Biochemist: The target is phosphohistidine phosphatase SixA from an unclassified Gemmatimonadota bacterium. The site mixes greasy side chains, charged groups and exposed backbone. How does a minibinder cover the grease without stranding polar groups?

Target: MQLLVVRHGIAVEQDEWAREHSDDTERPLTAEGKKKMKECAKRLRAIVPRVDVVATSPLTRALQTAAILAKIYEKGEPVIVDALSPGQHPPALAAWLRTQGTQKTVTIVGHEPGLGATVSWFTAGSERSFLELGKGGACLLDLGDRIESGDAMLLWVLRPSHLRALS

Starting binder: MREERLRRLRRAVRDFLDMLRQNPEIDGELIIAAKTPEDFERYLRLVKEIIAEYPDQPIEIKVREISSDDGDDGPFYLIELRRA

Co-folded model of the target and the binder:
């Protein structure tokens, strides 16, 4: 199984949102964030031409990012996975991924610092992060067959600007 | 297990170098994690062997140790590849 790890796109600034809204989980992507995320998604498809599942955190900014990815990949509604929410730990995500064992490529949309900890846990067996994805950035993991801590290979990491440069 | 991991690593490094060759505008990174100093030395040797197969692509190799501050996991090691 390959895991395409995506950080949600550019959202409304937290302090700006908080002035008129009490619920940060509803904080949406900006118009610019949606446009840049569409560009990133088109370029991702050039490198990873097929995705079987698009999974996302339930937070609005992640769900909106996942919807853009699902549309570009010609998939249905994204699957909401609570293990991708802020404050969740990698073993919960791994348990969910094992239920997807017949799928070849799964995309996840989540948040930092959780995604960095997840990548480190799969590749090094530790939640001590060694990378941080930019908003709309991605990396690809080869999880192998067992989907276990420390068993994955990190295939590449791309910054959002590098994704938009791909033809 | 060790042989399978080395085969996966060899494929991952070759695929990354091929991707860089096919996409001159990409500045992506490949990061290899090793749990032990023995695996780190083995993986670094393998990486250098594969890079030598791509003489037309200058590759920068950086190595790091990620220290254990809390002591529950121990340190681990990184080999980072990118276009030079």
């Amino acid at each position: 199984m390959q895991l395409l790890v995506v950080r949600h796109g550019i959202a409304v600034e937290q302090d700006e949102w908080a002035r008129e809204h009490s619920d940060d989980t509803e904080r949406p992507l900006t118009a610019e964030g949606k446009k840049k995320m569409k560009e990133c998604a088109k370029r991702l498809r050039a490198i990873v031409p097929r995705v079987d599942v698009v999974a996302t955190s339930p937070l609005t900014r992640a769900l909106q990012t996942a919807a853009i990815l699902a549309k570009i990949y010609e998939k249905g509604e994204p699957v909401i996975v609570d293990a991708l929410s802020p404050g969740q730990h990698p073993p919960a995500l791994a348990a969910w991924l094992r239920t997807q064992g017949t799928q070849k490529t799964v995309t996840i949309v989540g948040h930092e610092p959780g995604l960095g900890a997840t990548v480190s846990w799969f590749t090094a067996g530790s939640e001590r992060s060694f990378l941080e994805l930019g908003k709309g950035g991605a990396c690809l993991l080869d999880l192998g067959d067992r989907i276990e801590s420390g068993d994955a290979m990190l295939l590449w990491v791309l910054r959002p600007s590098h994704l938009r440069a791909l033809s | 297990m060790r042989e399978e991991r080395l085969r996966r690593l060899r494929r991952a490094v070759r695929d990354f170098l091929d991707m860089l060759r096919q996409n001159p505008e990409i500045d992506g990174e490949l990061i290899i994690a090793a749990k032990t100093p023995e695996d780190f030395e083995r993986y670094l040797r393998l990486v250098k062997e594969i890079i030598a197969e791509y003489p037309d692509q200058p590759i920068e190799i950086k190595v790091r140790e990620i220290s254990s501050d809390d002591g529950d996991d121990g340190p681990f090691y990184l080999i980072e590849l990118r276009r030079a």

Structural biologist: It sets a strand along the target's Val157 and a helix over the target's Met153. These structures and binding effects, however plausible, are computed and not measured.

Biochemist: How would changing the binder's Ala33 to Ser and Leu78 to Val affect the interaction? These strand residues touch the target's Thr123 and Ala124, and its Phe130, respectively.

Structural biologist: It is predicted to weaken it. Ser33 hydrogen-bonds to Thr123's backbone, and Val78 still meets Phe130. Burying a hydroxyl may be costly, but the substitutions' effects can't be separated.

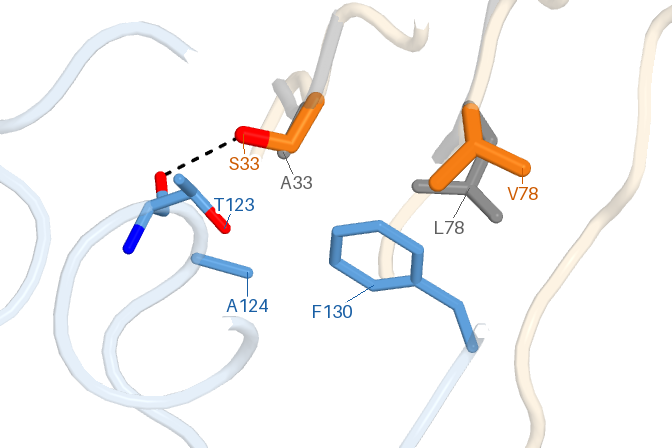
Ala33 to Ser and Leu78 to Val beside Thr123, Ala124 and Phe130, with old side chains gray, new ones orange and target residues blue. Dashes in these pictures mark polar contacts in a single prediction; the discussion ignores those that don't recur across predictions.

Biochemist: Categorise Ile31 to Leu. In the binder's first strand, Ile31 rests against the target's Phe130 and Leu154.

Structural biologist: Strongly affinity-reducing, by prediction. Leucine keeps those partners and adds the target's Val157, so contacts don't explain it. Isoleucine's beta branch may suit the strand better.

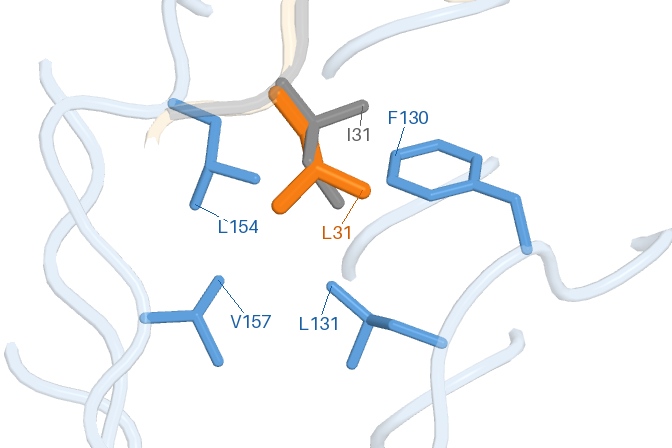
Ile31 to Leu among the target's Phe130, Leu131, Leu154 and Val157.

Biochemist: Is the effect of Asp27 to Glu with Asp73 to Lys positive, negative or null? In the binder's loops, Asp27 lies against the target's His162, bonding to it through its backbone, while Asp73 grazes the target's Gly125.

Structural biologist: Negative, as computed. Glu27 still bonds to His162, and Lys73 makes little contact. A positive charge may be unwelcome near the target's Arg128, though this pair can't establish that.

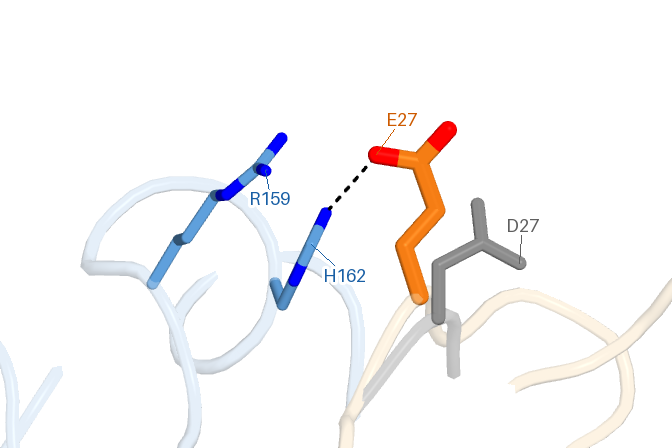
Asp27 to Glu near the target's Arg159 and His162.

Biochemist: What would Arg8 to Trp with Met19 to Tyr do? In the binder's helix, Arg8 forms salt bridges and backbone-directed hydrogen bonds with the target's Asp142 and Asp151 and touches its Met153. Met19 meets the target's Trp156.

Structural biologist: They would greatly weaken predicted binding, leaving no reliable placement for the binder. Lost charge pairing or crowding by either ring could be responsible.

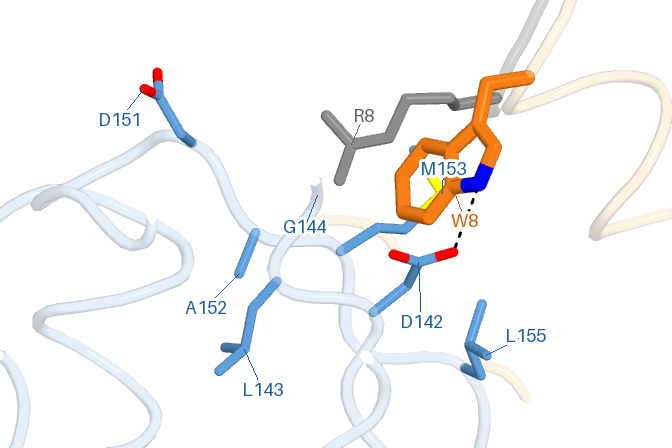
Arg8 to Trp near the target's Asp142, Asp151 and Met153.

Biochemist: How do you classify Arg64 to Phe? From the binder's second strand, Arg64 hydrogen-bonds to the backbone of the target's Phe130.

Structural biologist: Affinity-reducing in the model. The ring finds no lasting partner and cannot donate that bond, which probably explains the loss.

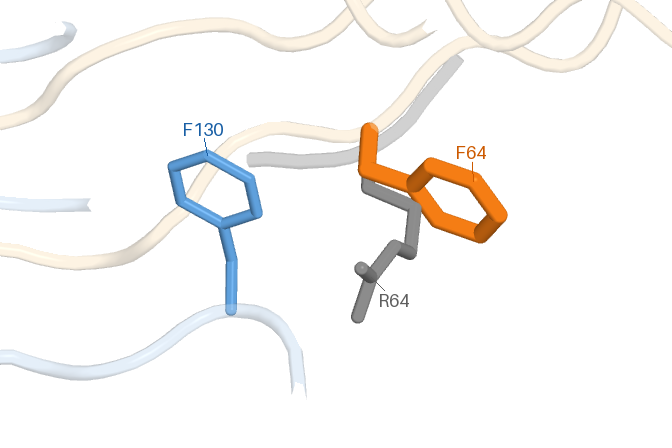
Arg64 to Phe beside the target's Phe130.

Biochemist: Which way does Asn23 to Phe go? This binder loop residue touches the target's Leu166.

Structural biologist: The predicted effect is positive, making this mutant the working design. Phe23 settles against Ala46 and Ile47 on a target helix, probably burying nonpolar surface that suits a ring better than an amide.

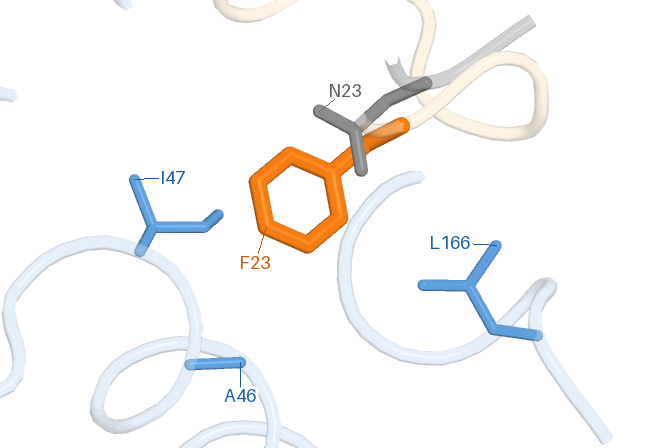
Asn23 to Phe with the target's Ala46, Ile47 and Leu166.

Biochemist: How would Arg64 to Leu, replacing the binder's donor to the target's Phe130 backbone, change the interaction?

Structural biologist: It is expected to weaken it. Leucine makes no stable contact, and the binder's Ile66 slips off Phe130. Both nonpolar replacements suggest that the hydrogen bond is useful.

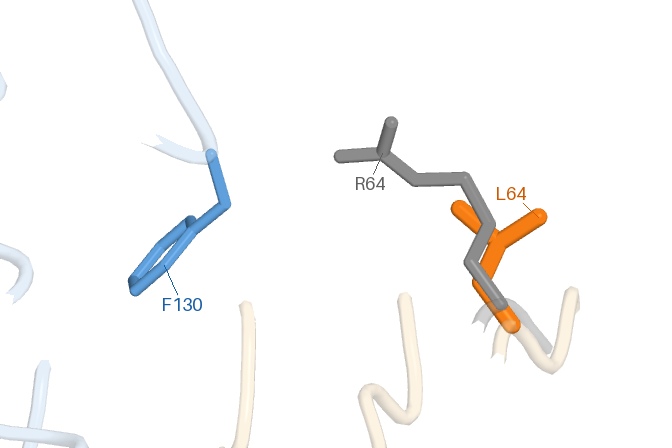
Arg64 to Leu beside the target's Phe130.

Biochemist: Categorise Ala33 to Val alone, at the binder position facing the target's Thr123 and Ala124.

Structural biologist: Affinity-enhancing, by prediction, and it joins Phe23 in the working design. Valine keeps both contacts and reaches the target's Phe130, although the binder's Phe76 leaves the target's Ser126. The extra methyl groups likely fill space, and beta branching suits strands.

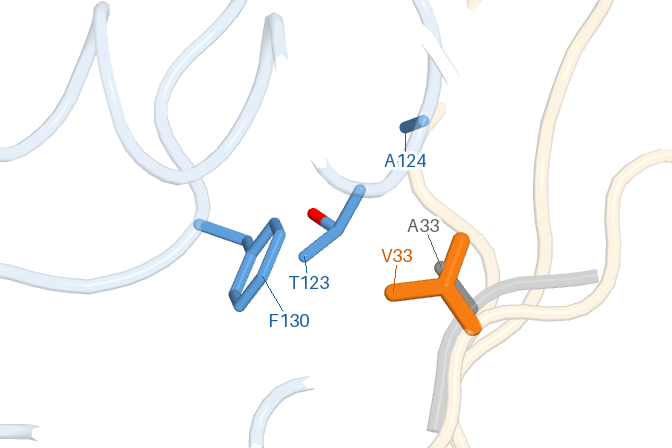
Ala33 to Val with the target's Thr123, Ala124 and Phe130.

Biochemist: Is Ser67 to Pro positive, negative or null? This binder loop residue bonds through its backbone to the target's Arg128.

Structural biologist: About null, as computed, so serine stays. Proline keeps the bond, which apparently needs no particular side chain.

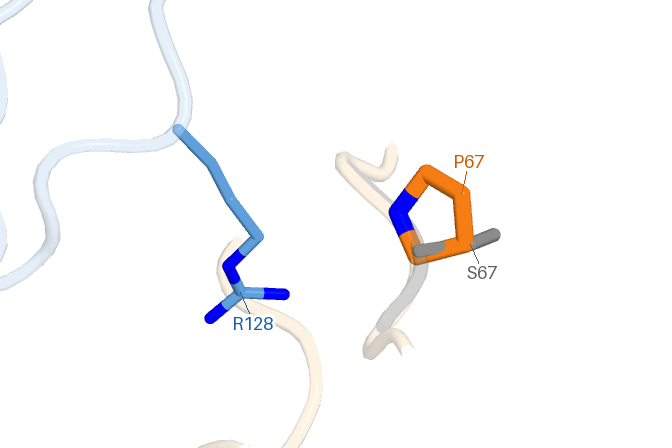
Ser67 to Pro beside the target's Arg128.

Biochemist: What would Gly28 to Pro with Asp73 to Glu do? Both are in binder loops. Gly28 only brushes the target's Val157, Leu158 and His162, and Asp73 its Gly125, Ser126 and Arg128.

Structural biologist: They would strengthen predicted binding, and both enter the working design. Pro28 rests on Leu158, while Glu73 hydrogen-bonds to Ser126 and forms a salt bridge with Arg128. Nearby contacts shift: the binder's Ile26 trades the target's Leu166 for Leu158, and Ser67 loses its bond. Proline may stiffen its loop and glutamate may supply reach, but neither can take sole credit.

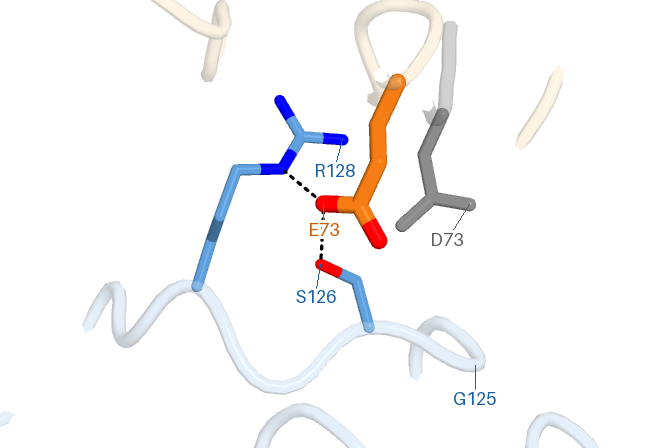
Asp73 to Glu near the target's Gly125, Ser126 and Arg128.

Biochemist: Classify Arg8 to His with Leu78 to Val. The binder's arginine pairs with the target's Asp142 and Asp151, and its leucine touches the target's Phe130.

Structural biologist: Affinity-neutral in the model, so neither is kept. His8 hydrogen-bonds to Asp142 and touches the target's Met153, and Val78 retains Phe130. The binder's Leu9 and Ala12 close on Met153, perhaps offsetting the lost salt bridges. Those bridges seem dispensable here, and Val78's tolerance casts suspicion on the earlier Ser33.

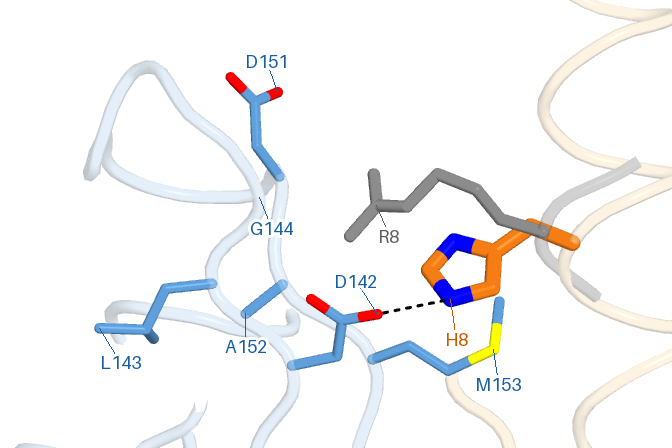
Arg8 to His near the target's Asp142, Asp151 and Met153.

Biochemist: What is the sign for Ser68 to Gly with Glu73 to Asp? Both binder residues touch the target's Arg128, and Glu73 also pairs with its charge and bonds to the target's Ser126.

Structural biologist: Roughly null, by prediction, and the working design stands. Gly68 hardly reaches Arg128 and Asp73 disengages, but the binder's Asp72 takes over the salt bridge. That may compensate, suggesting that the acid's exact position is flexible.

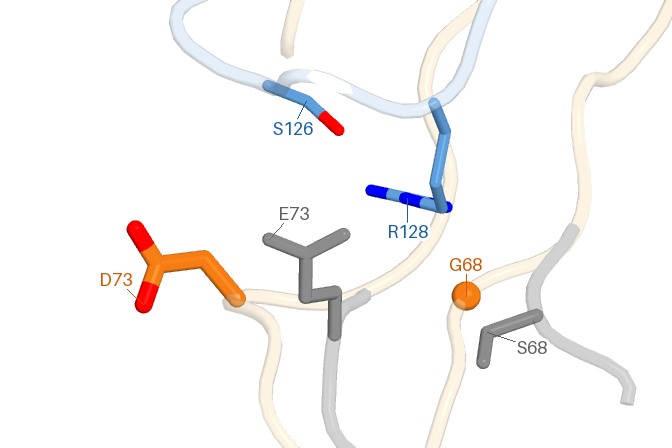
Glu73 to Asp and Ser68 to Gly near the target's Ser126 and Arg128.

Biochemist: How would Leu9 to Phe change things? In the working design, this binder helix residue just skims the target's Met153.

Structural biologist: It likely wouldn't change predicted binding, so leucine remains. The ring does lie against Met153, but perhaps buries too little extra surface to matter.

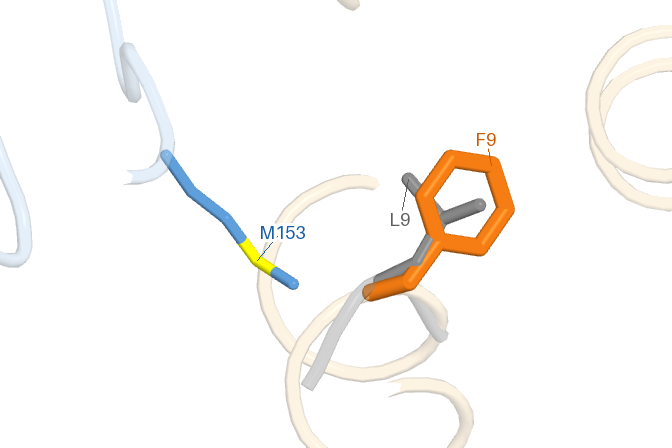
Leu9 to Phe beside the target's Met153.

Biochemist: Categorise Asp27 to Glu by itself, where the binder touches and bonds to the target's His162.

Structural biologist: Affinity-neutral, as computed, and not adopted. The contact and backbone bond persist, so either acid seems to serve. That points to Lys73 in the earlier pair, although the surrounding design has since changed.

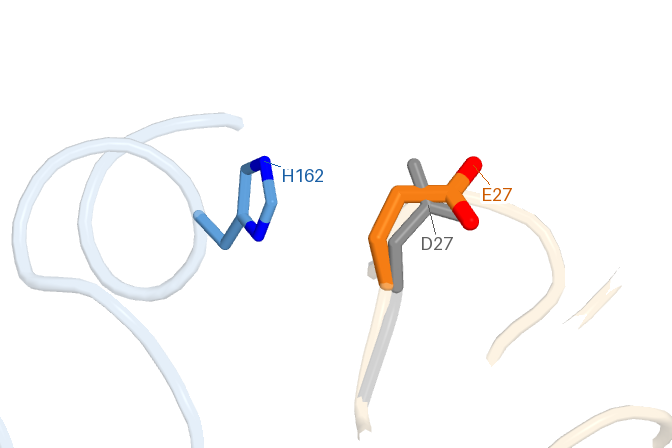
Asp27 to Glu beside the target's His162.

Biochemist: Is Glu29 to Gln positive, negative or null? This binder strand residue pairs backbone to backbone with the target's Val157.

Structural biologist: The prediction is about null, so glutamate stays. The pairing survives, presumably because it doesn't involve the side chain's charge.

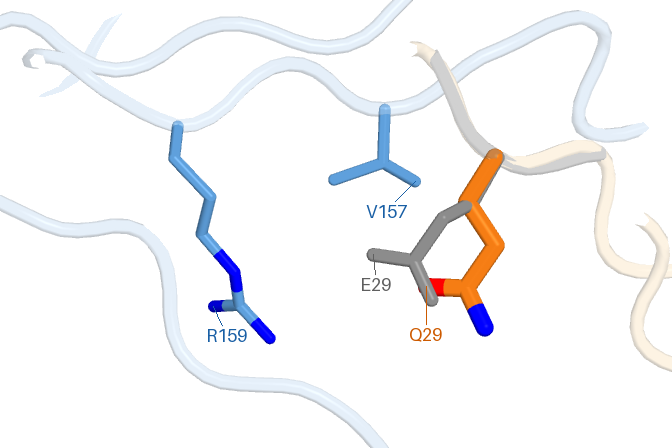
Glu29 to Gln near the target's Val157 and Arg159.

Biochemist: What about Glu29 to Gln together with Lys35 to Arg? The binder's loop lysine touches the target's Ala124 and Gly150, bonding to the glycine's backbone.

Structural biologist: They likely wouldn't alter predicted binding, and neither is kept. Gln29 still pairs with the target's Val157, while Arg35 leaves Gly150 and bonds to Ala124's backbone, plausibly an even trade.

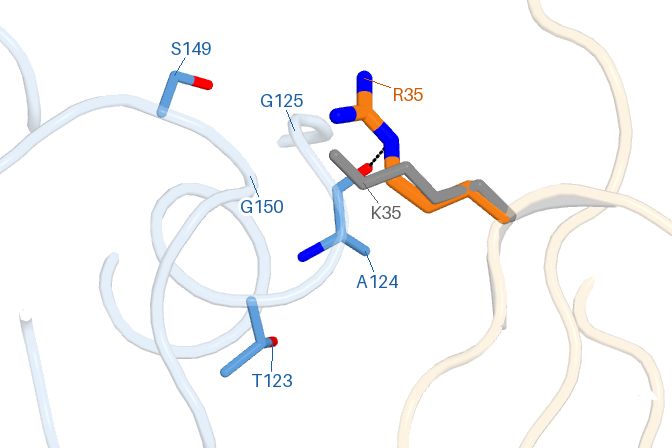
Lys35 to Arg near the target's Thr123, Ala124 and Gly150.

Biochemist: Which design is best overall?

Structural biologist: The one with Asn23 to Phe, Gly28 to Pro, Ala33 to Val and Asp73 to Glu. It is predicted to bind far better than the start, with a confidently modelled interface.

Final binder: MREERLRRLRRAVRDFLDMLRQFPEIDPELIIVAKTPEDFERYLRLVKEIIAEYPDQPIEIKVREISSDDGDEGPFYLIELRRA

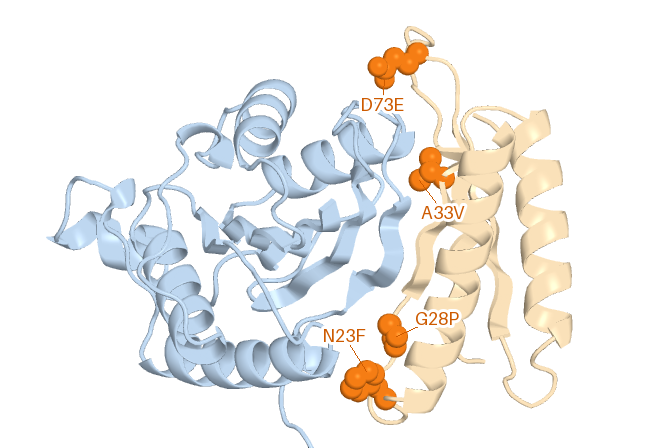
The final complex, with the target pale blue, the binder pale orange and side chains that differ from the start as orange spheres.

Biochemist: So what does this target want?

Structural biologist: The predictions favor a binder strand paired with the target's Val157 through position 29, with beta-branched Ile31 and Val33 against the target's Phe130, surrounded by the binder's Ile66, Phe76 and Leu78. They favor a large nonpolar group at binder position 23 for the target's Ala46 and Ile47 and, as a combination, Pro28 on the target's Leu158 with a loop acid near its Arg128. The binder's Arg8 serves the target's aspartates, though histidine appears tolerable. Arg64 seems worth keeping, even though its bond isn't evident in the final model.

They disfavor leucine at binder position 31 and phenylalanine or leucine at 64. Ser33, Lys73 and the Trp8 and Tyr19 combination are also suspect, though none is assessed alone.